# Designing a nanobody against an ATP synthase alpha subunit domain

The target is an ATP synthase alpha subunit C-terminal domain-containing protein from leotiomyceta, possibly just one domain of it: MAVSDMVPLIFAGVNGLLDTIPVNKILSWEADLLAHLKSSHPEIQQTIEKEGQVSKETEAKLKETIVAFNKSFSA

The starting binder is a 117-residue nanobody: QVQLQESGGGLVQPGGSLRLSCAASGSVSNIFAMGWYRQAPGKQRELVAAISSDGVTLYADSVKGRFTISRDNAKNTVYLQMNSLKPEDTAVYYCTAYIRSYSKTYWGQGTQVTVSS

Predicted starting complex, target first:
Amino acid sequence: MAVSDMVPLIFAGVNGLLDTIPVNKILSWEADLLAHLKSSHPEIQQTIEKEGQVSKETEAKLKETIVAFNKSFSA
Amino acid sequence: QVQLQESGGGLVQPGGSLRLSCAASGSVSNIFAMGWYRQAPGKQRELVAAISSDGVTLYADSVKGRFTISRDNAKNTVYLQMNSLKPEDTAVYYCTAYIRSYSKTYWGQGTQVTVSS
């Protein structure tokens, strides 16, 4: 798994954004989130990859994106 | 069922260093990610650093180059080496651990770091 793919997953985990995702769906959540980021928000992973760090702006955008994704993933 | 215990906080002068430790205990296995958040009075909790079991690291831009995160997977322990501390680093620092098999994030009670002359 590429570093840019791992960062969103690490972030979601340590931020507590996955507590509402059922254990039996966590692997599909991960795959679907990564696909969503690549198709709809490619700039997030590109910025993380380029800078090797997470700015406050990127952190906020990533959190907002994951929160919104979780609502549609559960729907 | 999982407890996180932070240690290593304290009072330090600007330019100083501290090393935080956080050990996970209880029903732990294969912790996917561990990390550090901090919260200053009147502010929202913010990311400091995180590290995966494979050693992939993540840093807030405000601490990169000054702080180093590491972990000992055998001890389920994460460390934060904080160098070149500034007054704006003053906060309660919380350890977090995400355990994928539970799909759950655990939080420590926090350790105070105060940077003041």

The site combines a helical stretch of the target from V3 to N15, the loop after it, helix residues I26, L27 and E30, and a separate segment from E51 to E59. Numbering runs sequentially along each chain, with no antibody scheme. All structures and binding outcomes here are computed predictions, not measurements. Every mutation is in the binder, and each candidate is compared with the parent sequence, the best design up to that point.

1. Does Y98S/Y102I hurt or help binding? It hurts, in the prediction. In CDR3, Y98 lies against target G13 and L18, whereas serine only grazes target V14. Position 102 hardly reaches target V23 with either side chain. Binder S103 also loses its hydrogen bond to the target L18 backbone and its contact with V23. Removing the ring is a plausible cause, though the mutations are not separated.

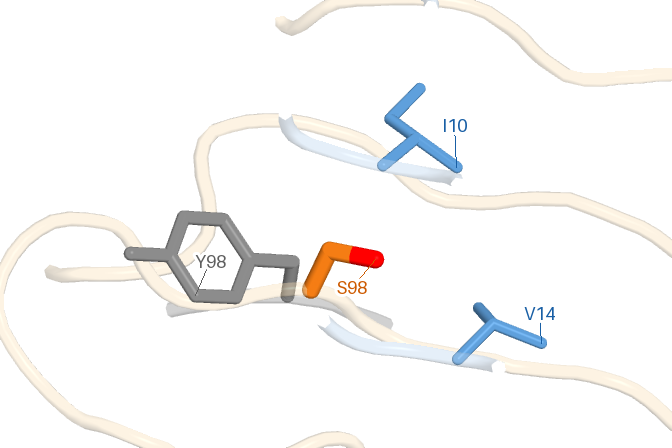
Y98S near target I10 and V14, with the old binder laid onto the new pose, the old side chain gray, the new one orange and target residues blue. Throughout, dashed lines are the polar contacts of just the one model drawn; the text follows the consensus of the predictions, so the two can differ.

2. What is the verdict on F32Y/Y59L: a help, a hindrance or neither? A large predicted hindrance. In the parent, F32 in CDR1 touches the nonpolar target residues M6, L9 and I10, and Y59 in CDR2 makes a backbone-to-backbone hydrogen bond with target V54. The candidate has no reliable docked position, so neither mutation can be singled out.

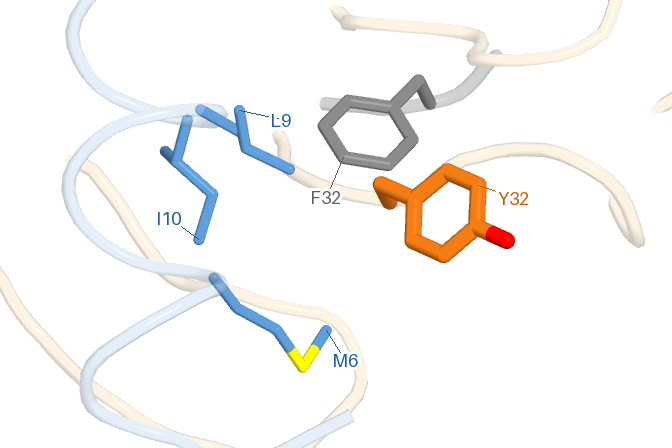
F32Y with target M6, L9 and I10.

3. Does binding rise after G35V? No, it is predicted to fall sharply, and the complex becomes uncertain. G35 in CDR1 only just meets target V14. Glycine has no side chain, so a branched valine may crowd a spot where the two proteins need to sit close.

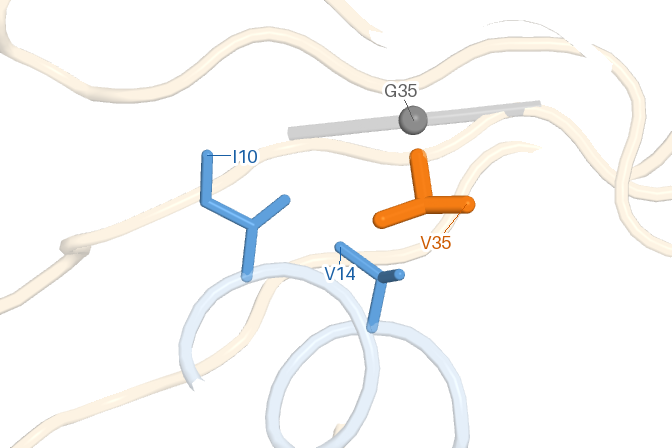
G35V laid onto the parent's pose, with target I10 and V14.

4. If we make A50V/S103R, do we lose affinity? Yes, predicted affinity falls. Position 50 in CDR2 trades target V14 for I10. In CDR3, arginine keeps the hydrogen bond to the target I21 backbone and reaches P22 and I26, but drops the bond to L18. Binder V56 and L58 lose target I10 and F11 respectively, and binder D61 nears the like-charged target E51. These costs may outweigh the new contacts.

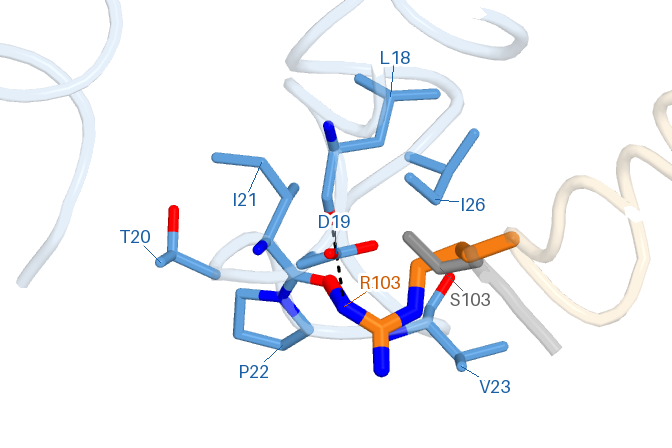
S103R beside target L18 through V23 and I26.

5. Does S52R help or hurt? It is predicted to hurt badly, leaving no dependable pose. The small S52 in CDR2 rests against target I10. A long, charged arginine probably suits this nonpolar surface poorly.

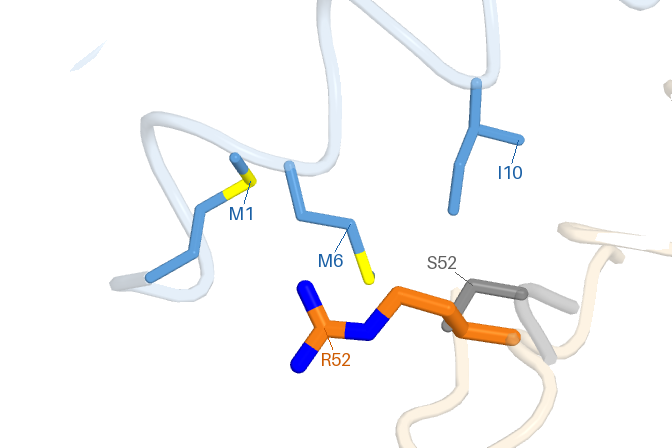
S52R with target M1, M6 and I10.

6. If S101I were the only difference from the parent sequence, would binding stay the same? Yes, roughly, in the model. Serine and isoleucine at this CDR3 position both merely brush target V23, so the added nonpolar surface has little to meet. Binder T96 gains a hydrogen bond to the target V14 backbone, without a clear benefit.

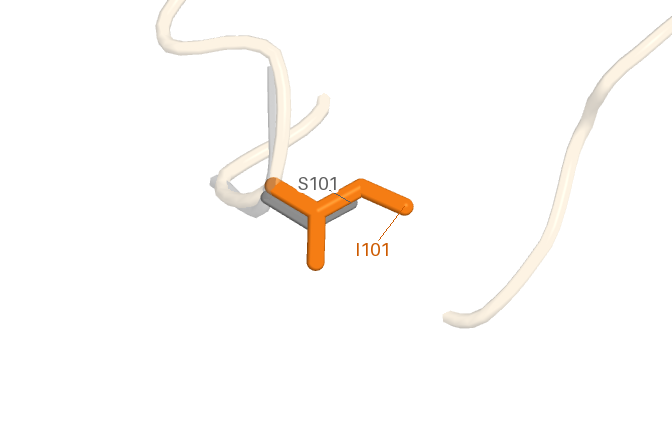
S101I, with no target residue close enough to draw.

7. Can you say whether Y98A hurts or helps? It hurts predicted binding. Alanine keeps target G13 but no longer reaches L18. Binder F32 moves off target M6 and I10 toward L18, and binder S103 again loses its bond to the L18 backbone. This single mutation suggests that the tyrosine both covers L18 and steadies neighboring contacts.

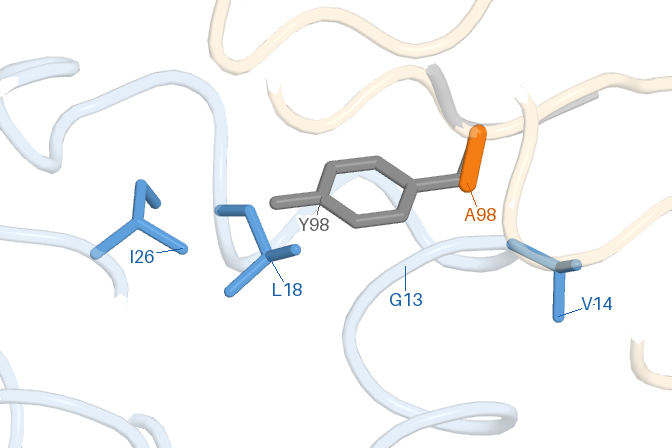
Y98A with target G13, V14, L18 and I26.

8. Is F32W/T105F a help, a hindrance or neither? A severe hindrance, by prediction, with no credible docking. Tryptophan enlarges the CDR1 ring beside target M6, L9 and I10. Phenylalanine replaces a CDR3 threonine that touches target V14 and G16 and hydrogen-bonds to the G13 backbone, and it has no hydroxyl to offer. Either change could be responsible.

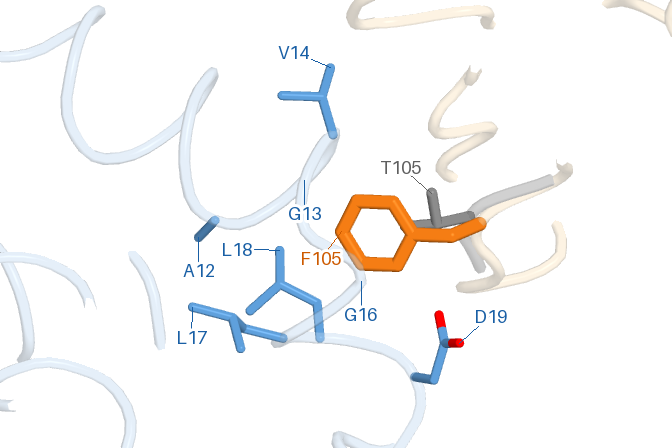
T105F laid onto the parent's pose, beside target A12 to V14 and G16 to D19.

9. Does S101E raise binding? No, predicted binding stays about flat. Glutamate, like serine, only skims target V23. A charge makes as little difference as isoleucine does, which fits a position at the edge of the interface.

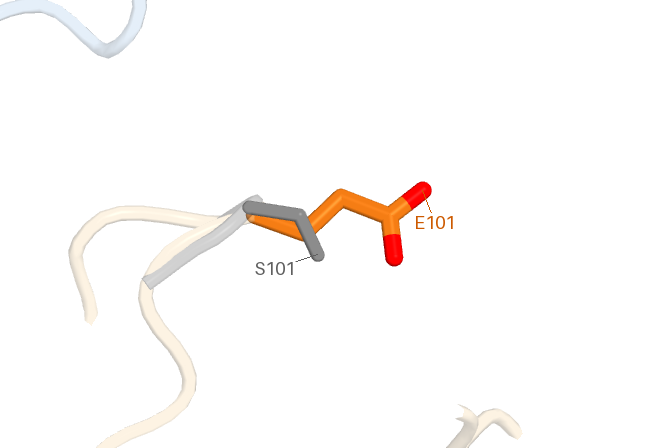
S101E, with no target residue within drawing range.

10. Do we lose affinity with G35D? Yes, predicted affinity drops steeply and the binder's placement is unreliable. Aspartate brings bulk and charge toward the nonpolar target V14. Since valine also fares badly here, lack of room is the simplest shared explanation.

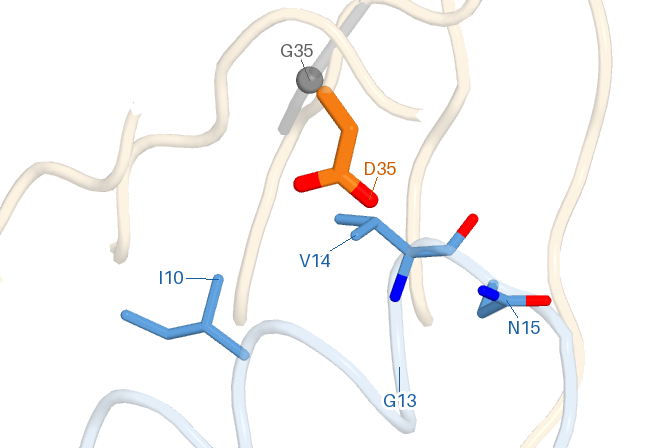
G35D laid onto the parent's pose, with target I10, G13, V14 and N15.

11. Does A50W help or hurt? The model has it hurting greatly and finds no convincing complex. Alanine's methyl group already meets target V14, so a tryptophan probably cannot fit. The earlier loss with valine is consistent with this, although that candidate carries a second mutation.

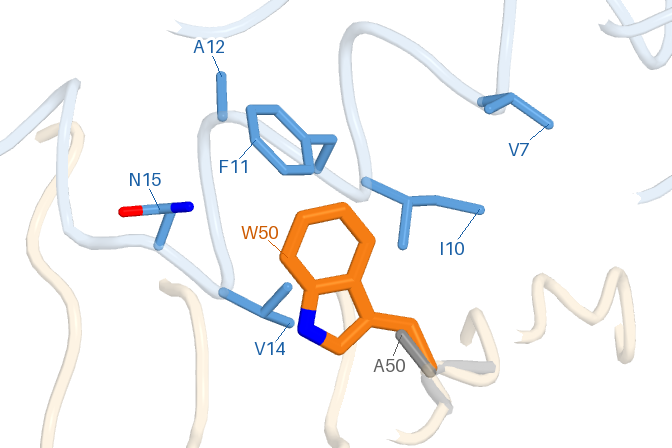
A50W laid onto the parent's pose, with target V7, I10, F11, V14 and N15.

12. With L58Y as the only difference, would binding remain the same? No, it is expected to decrease. L58 in CDR2 sits among target V7, F11 and V54. Tyrosine keeps V7 and V54, adds Q53 and hydrogen-bonds to the V54 backbone, but loses F11. The binder shifts, and its framework Y37 lets go of target N15. Satisfying the new hydroxyl may come at the expense of the original fit.

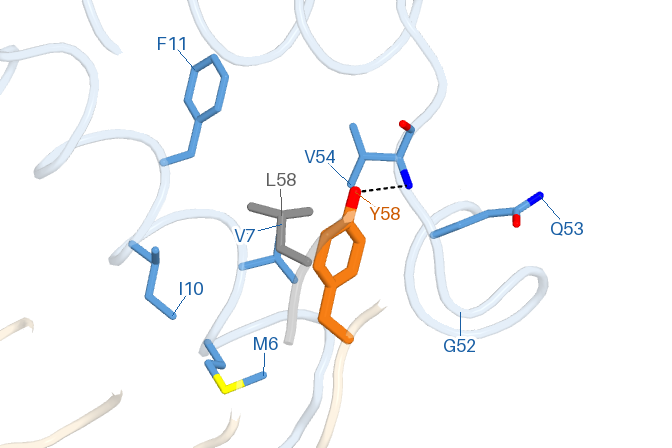
L58Y with target V7, F11, Q53 and V54.

13. Would you say Y98F/S101W hurts or helps? It hurts the computed binding. F98 meets target I10 and V14 instead of G13 and L18, while W101 reaches target L27. The pose moves, and binder Y37 loses its hydrogen bond to target N15. Either the missing hydroxyl or the bulky tryptophan could drive the shift.

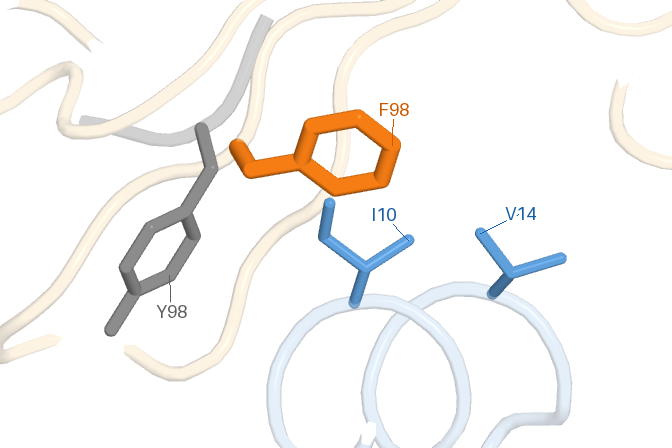
Y98F near target I10 and V14, with the old binder laid onto the new pose.

14. What is your verdict on F32L? A hindrance to predicted binding. Leucine holds no consistent contact where the ring reaches target M6, L9 and I10, perhaps because it is shorter. The salt bridge from binder E46 to target K56 also disappears, which the local contacts do not explain.

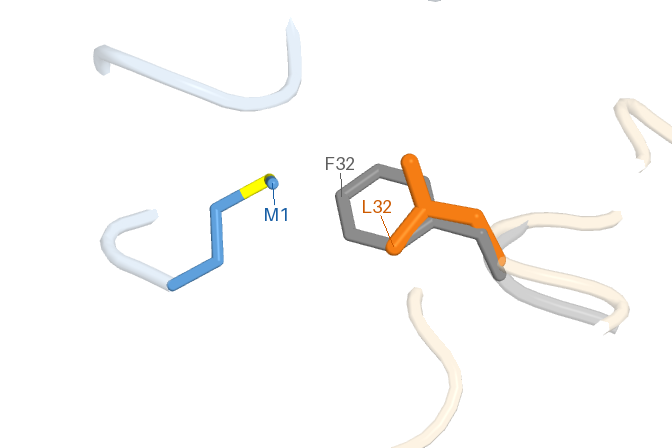
F32L near target M1, with the old binder laid onto the new pose.

15. Does binding rise after V56F/L58F? Yes, predicted binding rises greatly, and this becomes the parent sequence. In CDR2, F56 keeps target V3, M6 and I10 and adds V7. F58 keeps target V7, F11 and V54 and adds I10. The rings seem to cover this hydrophobic face more fully, without tyrosine's hydroxyl to satisfy, though the credit belongs to the pair. Binder L47 now touches target V54 and binder T96 bonds to the V14 backbone, while binder F32 and A33 give up contacts.

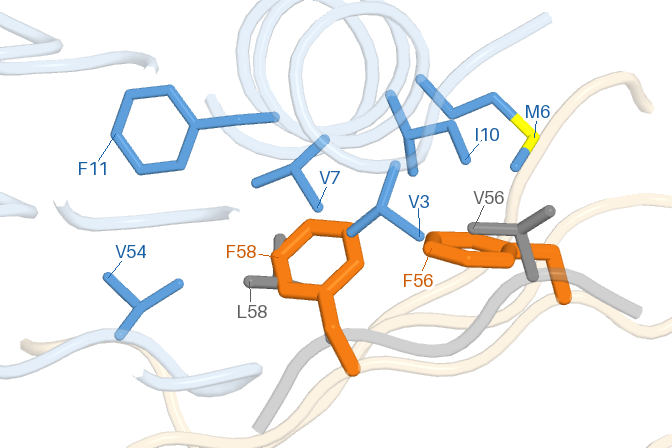
V56F/L58F with target V3, M6, V7, I10, F11 and V54.

16. If we make T96F/Y98F, do we lose affinity? Yes, the predicted loss is large, and no trustworthy pose remains. Both CDR3 positions lose a hydroxyl: T96 hydrogen-bonds to the target V14 backbone in the parent, and Y98 covers target G13 and L18. A ring at 96 may also crowd V14, but the effects cannot be separated.

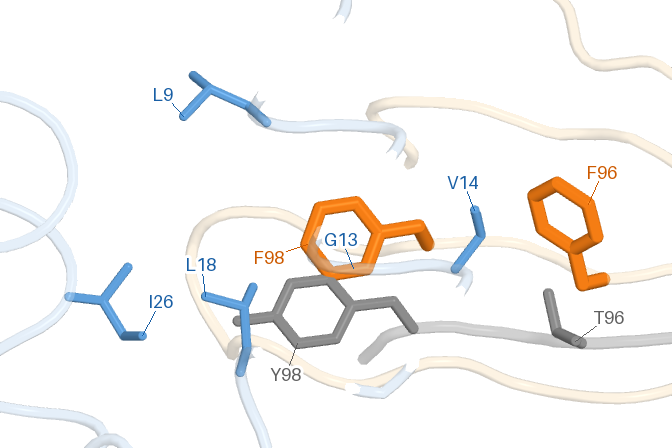
T96F/Y98F with target L9, G13, V14, L18 and I26.

17. Does Y59G/T96R help or hurt? It hurts heavily in the model, which cannot place the binder with confidence. Glycine could loosen the CDR2 backbone that pairs with target V54, and arginine puts a long, charged group beside target V14. Both candidates that enlarge T96 fare badly, though neither changes it alone.

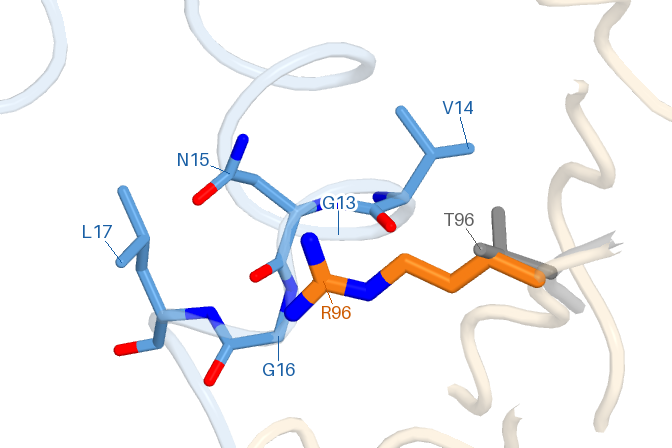
T96R laid onto the parent's pose, beside target G13 through L17.

18. If S103T were the only change, would binding remain the same? No, it is predicted to increase, and the mutation is kept. Threonine retains the hydrogen bond to the target I21 backbone and the contact with V23, loses the bond to L18, and gains I26. Binder R100 also reaches I26. The extra methyl probably suits this nonpolar patch. Arginine touches I26 too, in a weaker candidate, so that contact alone guarantees nothing.

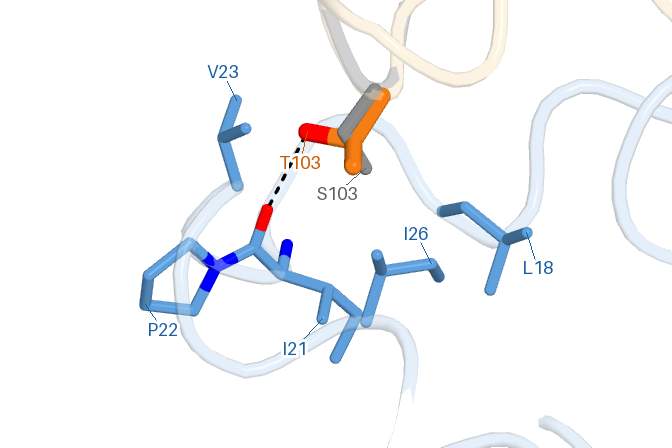
S103T with target L18, I21, P22, V23 and I26.

The best design overall carries V56F/L58F/S103T, with a confidently modelled interface and far better predicted binding than the start: QVQLQESGGGLVQPGGSLRLSCAASGSVSNIFAMGWYRQAPGKQRELVAAISSDGFTFYADSVKGRFTISRDNAKNTVYLQMNSLKPEDTAVYYCTAYIRSYTKTYWGQGTQVTVSS

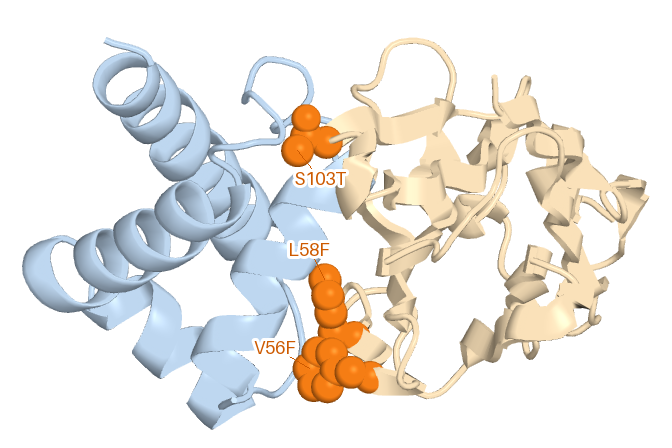
The final complex, with the target pale blue, the binder pale orange and side chains that differ from the start as orange spheres.

For this target, the predictions favor phenylalanines at binder positions 56 and 58, covering the hydrophobic face of target V3, M6, V7, I10, F11 and V54. Close to target I10 and V14, they favor small residues: binder G35, A50, S52 and probably T96. In CDR3 they favor Y98 over target G13 and L18, and T103 for a backbone hydrogen bond plus nonpolar contact. Position 101 tolerates isoleucine or glutamate without gain.

The best model also retains polar links from binder to target: Y37 to N15, E46 to K56, R100 to E30, T105 to G13 and D19, and backbone pairing of Y59 and D61 with V54. Most are not tested individually.

The predictions argue against bulk or charge at the close-fitting positions, tyrosine at 58 and a shortened side chain at 98. No candidate that replaces F32 does better, although its contacts recede in the final design. New contacts appear most useful when they preserve the existing pose.